Scientist: The target is the bacterial plasmid maintenance system killer protein: MIRSFLDKDTEAVWERKFVKKFGPDLSKTAYRKLVVLNAATTLNDLRVPPGNRLEKLVGDRAGQHSIRINDQWRICFTWDATNADDVEIADYH

The starting minibinder is: MSARERRREKAERRLERELEEYTWSPAVARRMAAQVLRHGFADAETEEELGEEVREFVLDFRQ

The predicted pose of the binder on its target:
Amino acid sequence: MIRSFLDKDTEAVWERKFVKKFGPDLSKTAYRKLVVLNAATTLNDLRVPPGNRLEKLVGDRAGQHSIRINDQWRICFTWDATNADDVEIADYH
Amino acid sequence: MSARERRREKAERRLERELEEYTWSPAVARRMAAQVLRHGFADAETEEELGEEVREFVLDFRQ
Repeated sequence: MIRSFLDKDTEAVWERKFVKKFGPDLSKTAYRKLVVLNAATTLNDLRVPPGNRLEKLVGDRAGQHSIRINDQWRICFTWDATNADDVEIADYH
Repeated sequence: MSARERRREKAERRLERELEEYTWSPAVARRMAAQVLRHGFADAETEEELGEEVREFVLDFRQ
């Protein structure tokens, strides 16, 4: 389950609020991925569907994981037991 | 149970079945479907509108 968000914009997407920098299309797709993240009870749950492209991050984001929204955007988070923390919609290429 | 509640319950069960094909986890699919119907599809009033919302969610999910 999601326990915390890294920023107000990601939290606003979860609350179905308009977020100007994301716009309606990204917000809609990101919300659906946040639903997936919140429903997971193990990290392995996020490996399916394979389009999630679950990834353990390195370097500046060591200790985080991500799942894919589209070619440009991912959801980054930390994982603790059954919960996601510091959830963030992040700009990735 | 109201007609609206019946339609939404039917949509939830359909969504759960379709998601199960892509998650391979009945428990995950059930939680997703319940959450989506609890907080989503608010503008869908008819069975046909709910069916379209379910289809769109599944198509987006499996990408």

Colleague: All structures and binding changes here are computed predictions, not measurements.

Scientist: With the starting design as the template, what does G40A do? That binder loop glycine only grazes target R16.

Colleague: It is predicted to be tolerated. Alanine rests against target Y31, and binder R31 picks up target T41, but these contacts bring no clear gain, so the template stays.

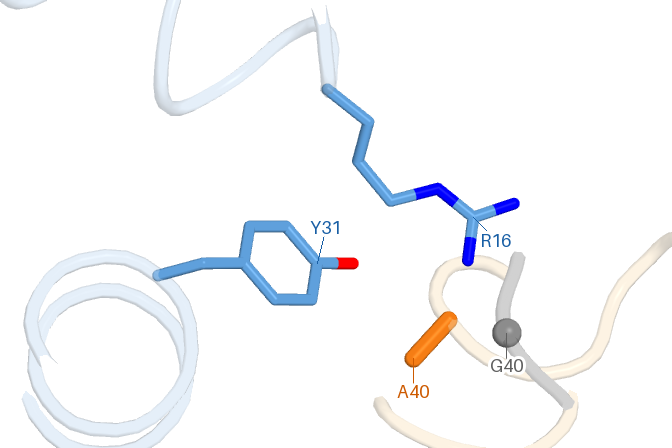
G40A is shown with the old residue gray, the new one orange, and target R16 and Y31 blue. Here and below, any dashes link polar atoms that lie close in one sampled model; some don't hold up in repeat predictions, and the text doesn't count them.

Scientist: What about V28S, M32I, E56Q and F57Q together? In helix 2, V28 brushes target A39 and D45, and M32 covers target V35 and V36. In helix 3, E56 pairs with target K28, and F57 lies against target R32.

Colleague: The set is predicted to be tolerated. S28 hydrogen-bonds to target D45, I32 covers target V36 and A39, and Q57 still meets R32. The new contacts may offset the lost K28 salt bridge.

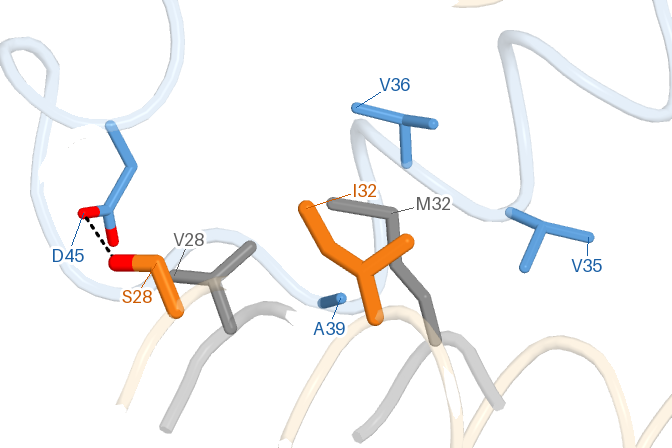
M32I and V28S appear with target V35, V36, A39 and D45.

Scientist: And M32W, Q35Y, F57E and Q63R? Besides the M32 and F57 contacts, binder Q35 sits against target W14 and V35, and Q63 skims target G51.

Colleague: This variant is predicted to be severely damaging, with no reliable binding arrangement. Larger rings might crowd the surface around target V35, but no single replacement can be blamed.

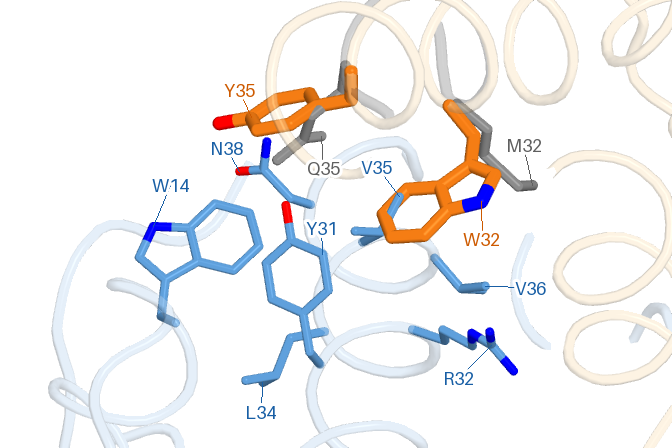
Q35Y and M32W are overlaid on the template's pose near target W14, V35 and V36.

Scientist: Binder R31 touches target A39 and hydrogen-bonds to its backbone. How does R31E fare?

Colleague: The charge reversal is predicted to be tolerated. Glutamate loses the bond and hardly reaches A39, suggesting that the bond contributes little.

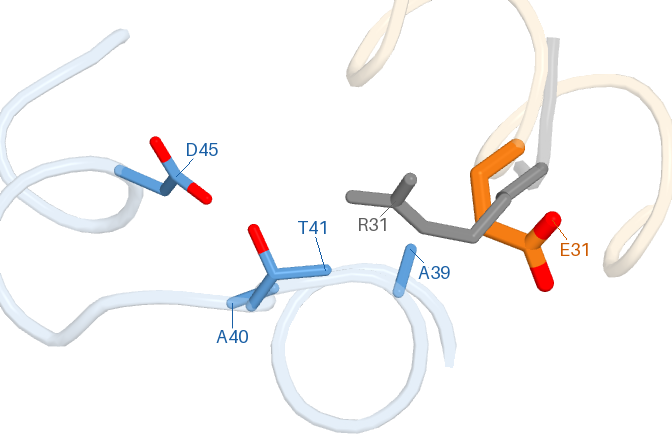
R31E is shown beside target A39, A40, T41 and D45.

Scientist: What about Q63N, where the binder's end skims target G51?

Colleague: It is predicted to be tolerated. Asparagine makes the same faint contact, probably too peripheral to matter.

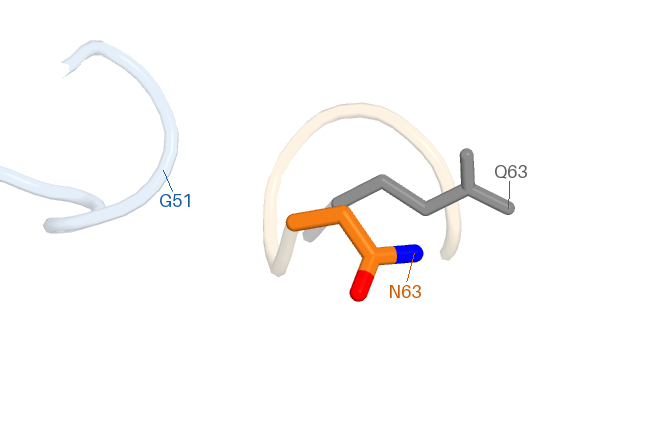
Q63N appears with target G51.

Scientist: Suppose W24Y, R31L, F57D and Q63H are combined. The old residues meet target V48, A39, R32 and G51 respectively, W24 and Q63 only lightly.

Colleague: That is predicted to be very damaging, and the binder cannot be placed with confidence. An acid at 57 is again a suspect, though its effect is not isolated.

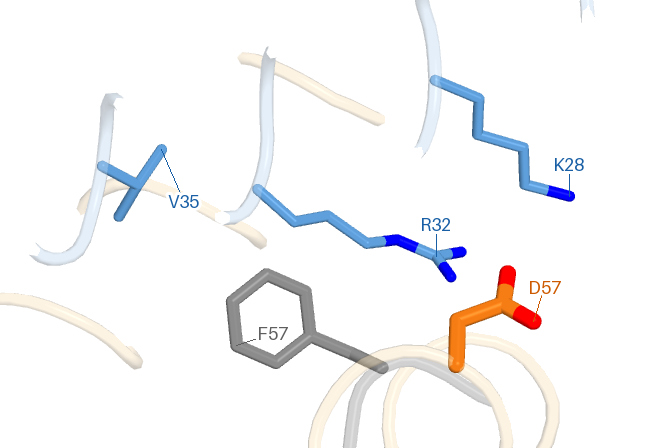
F57D is overlaid on the template's pose near target K28, R32 and V35.

Scientist: And Q63M, at that same light contact with target G51?

Colleague: Methionine is predicted to be tolerated. It brushes target G51 and R68, apparently burying too little surface to help.

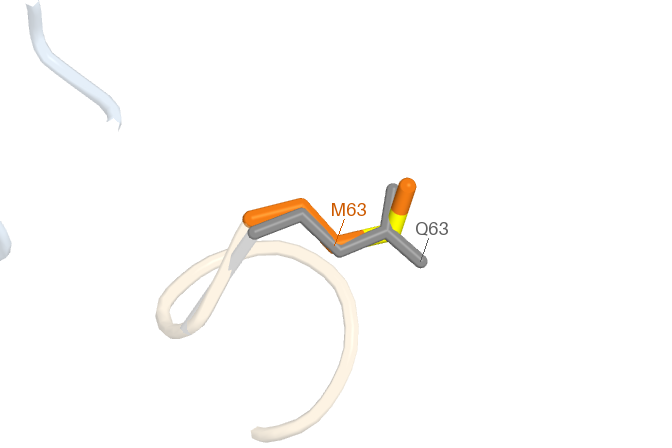
Q63M is shown with no target residue close enough to draw.

Scientist: What does R31L do alone, replacing the arginine bonded to target A39?

Colleague: It is predicted to be tolerated. Leucine keeps nonpolar contact with A39, so the hydrogen bond again looks dispensable.

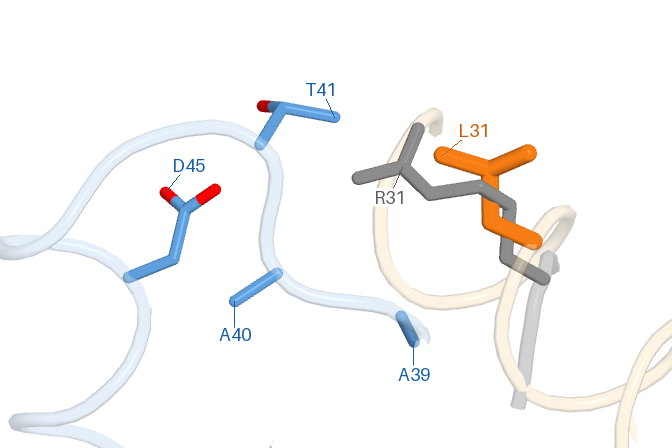
R31L appears with target A39, A40, T41 and D45.

Scientist: Binder V28 lightly touches target A39 and D45. What about V28Q?

Colleague: The replacement is predicted to be tolerated. Glutamine only grazes D45 and seems to find no steady partner for its amide.

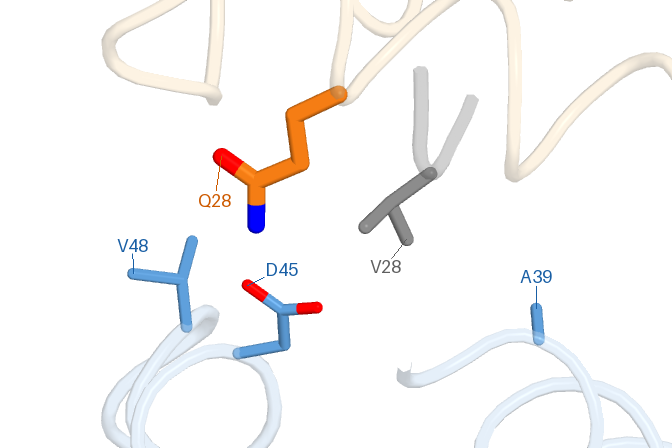
V28Q is shown near target A39, D45 and V48.

Scientist: And Q35I, where glutamine lies against target W14 and V35?

Colleague: Isoleucine is predicted to be tolerated. It keeps target V35 and exchanges W14 for N38 and A39, plausibly an even trade.

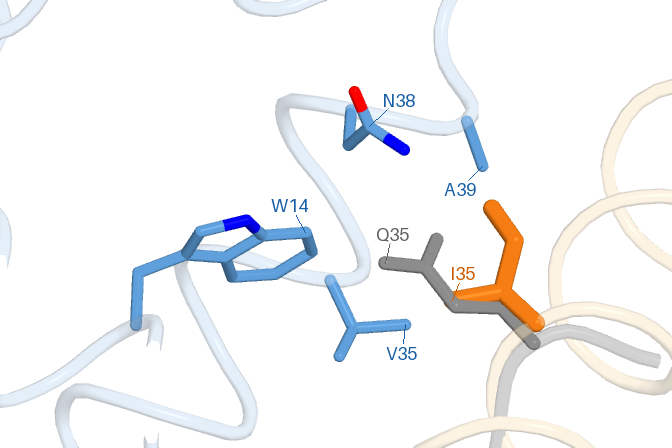
Q35I appears with target W14, V35, N38 and A39.

Scientist: How about Q35E, V36D, F41E and E49D? Binder Q35 and V36 both contact target V35, while F41 and E49 have no lasting target contact.

Colleague: Together they are predicted to be highly damaging, leaving no dependable pose. Carboxylates are costly to strip of water, so placing them against nonpolar target V35 is a plausible cause.

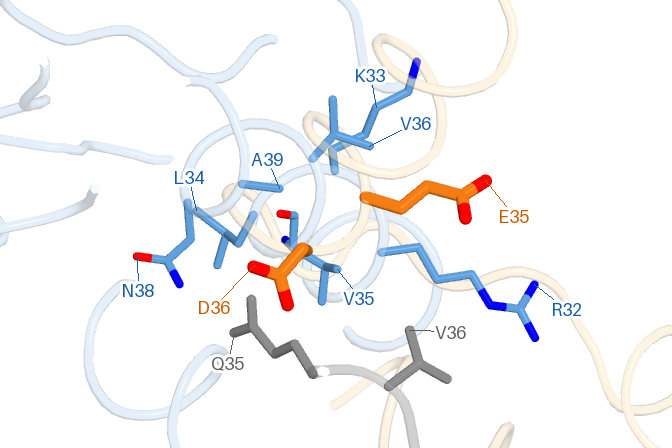
Q35E and V36D are overlaid on the template's pose near target R32, V35, V36 and A39.

Scientist: What about F41E alone, at that loop position without a steady partner?

Colleague: It is predicted to be strongly advantageous, and this variant becomes the template. E41 just reaches target R16, binder V28 settles against target A39, and Q35 hydrogen-bonds to target Y31, while E56 loses its bridge to target K28. Attraction to R16 or removal of an exposed ring may help, but the contacts hardly explain so large a gain.

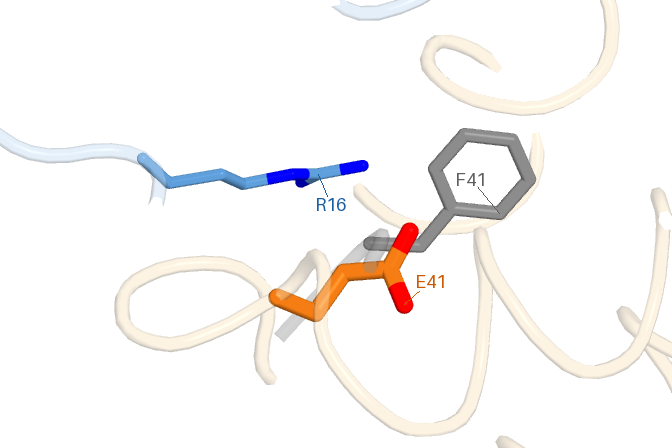
F41E is shown with target R16.

Scientist: Binder F61, in helix 3, rests on target V36 and P49. What happens with F61N?

Colleague: That is predicted to be severely damaging. Asparagine only skims target R32, V36 and P49. Binder W24 gains target P49 and Q63 forms a backbone hydrogen bond with target G51, but these apparently cannot replace the lost hydrophobic cover.

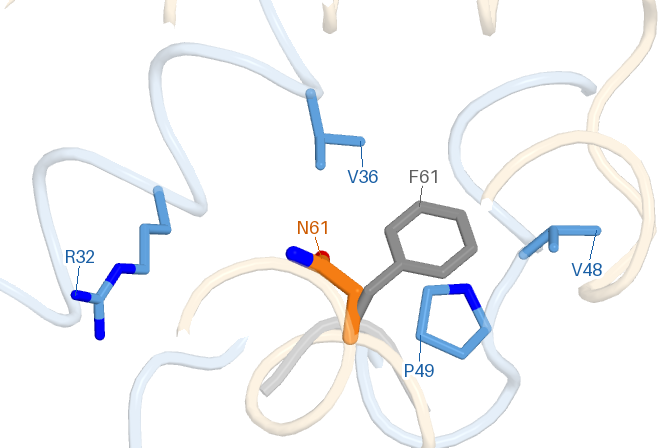
F61N appears with target R32, V36, V48 and P49.

Scientist: And V28H, now that the valine sits against target A39?

Colleague: Histidine is predicted to be advantageous and joins E41 in the template. It hydrogen-bonds to the backbone of target V36 and contacts A39, A40 and D45, so its ring probably supplies both fit and a polar anchor. Binder E56 regains its salt bridge, while Q35 loses its bond to target Y31.

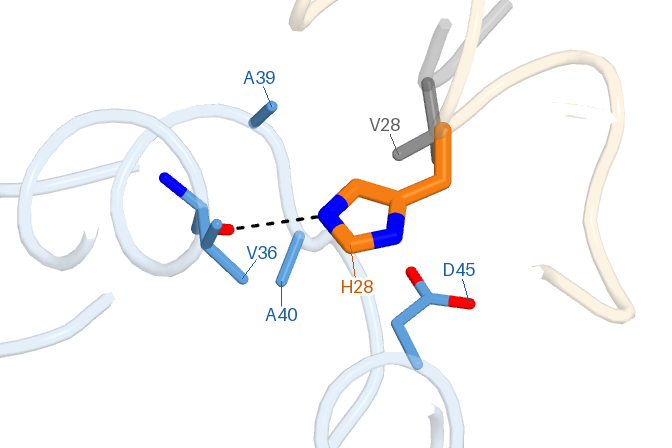
V28H is shown with target V36, A39, A40 and D45.

Scientist: What about T23L, W24M, Q35V and F57E? Binder T23 grazes target V48 and W24 leans on it. Q35 meets target W14 and V35, and F57 spans target R32 and V35.

Colleague: The combination is predicted to be very damaging, with no trustworthy placement. Every variant with an acid at 57 fares this way, perhaps because the position lies near nonpolar surface, though other replacements always accompany it.

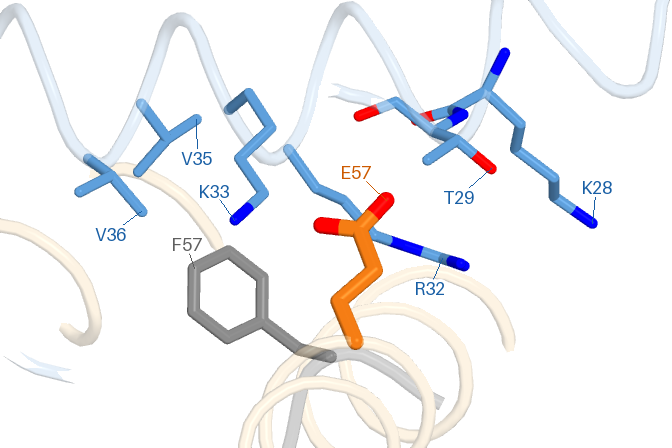
F57E is overlaid on the template's pose near target R32, V35 and V36.

Scientist: What does T23G do, removing the loop side chain that grazes target V48?

Colleague: It is predicted to be strongly damaging. Glycine has no steady target contact, binder Q35 loses target W14 and V35, and F57 also loses V35, despite new hydrogen bonds to target N38 and R16. A looser loop may let the helices shift in this template.

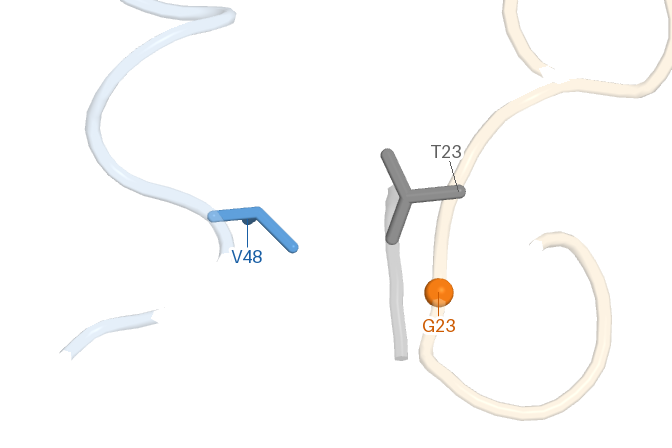
T23G appears with target V48.

Scientist: And Y22L, T23G, W24F and F61V together? Binder Y22 brushes target V48 and P49, T23 and W24 meet V48, and F61 covers target V36 and P49.

Colleague: This set is predicted to be advantageous and becomes the template. L22 and G23 graze target V48, while F24 spreads over target V36, V48 and P49. V61 contacts target R32 and V36, and its backbone hydrogen-bonds to target K33. Binder E53 gains a salt bridge with target R32, and D60 bonds to target T29. F24 may take over P49 while valine, unlike asparagine, keeps position 61 hydrophobic. No replacement earns the credit alone, and the cost of G23 appears to depend on its surroundings.

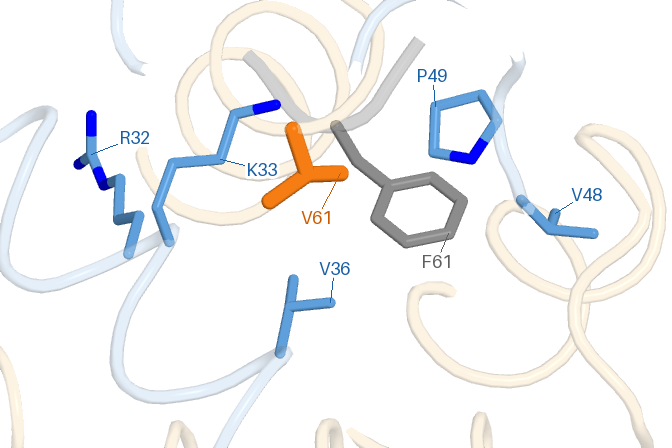
F61V is shown with target R32, K33, V36, V48 and P49.

Scientist: Which design ranks best overall?

Colleague: The one carrying Y22L, T23G, W24F, V28H, F41E and F61V, which is predicted to be far better than the start and has a confidently modelled interface: MSARERRREKAERRLERELEELGFSPAHARRMAAQVLRHGEADAETEEELGEEVREFVLDVRQ

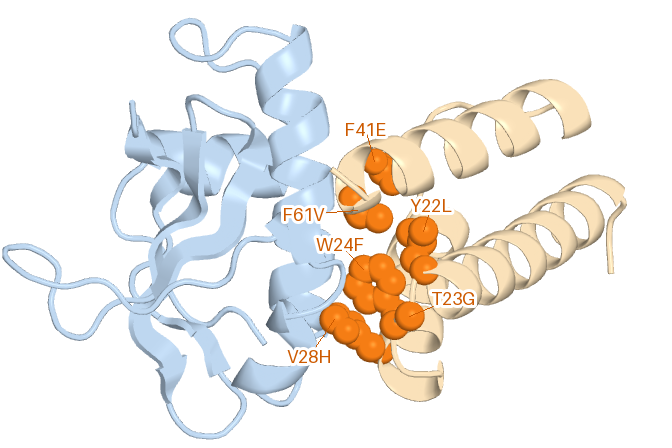
The final complex shows the target in pale blue, the binder in pale orange, and side chains that differ from the start as orange spheres.

Scientist: So what does this target want from a binder?

Colleague: The predictions favor hydrophobic cover over target V35, V36, A39, V48 and P49, supplied by binder F24, M32, F57 and V61. They favor histidine at binder position 28, bonding to the backbone of target V36 and A40, and glutamate over phenylalanine at 41. Along helix 3, acidic E53, E56 and D60 pair with target R32, and E56 also with target K28. Binder positions 31 and 63 look permissive.

They disfavor asparagine at 61 and glycine at 23 on its own. Acids at binder positions 35, 36 or 57, and large rings at 32 and 35, also look risky, although that evidence comes only from combined replacements.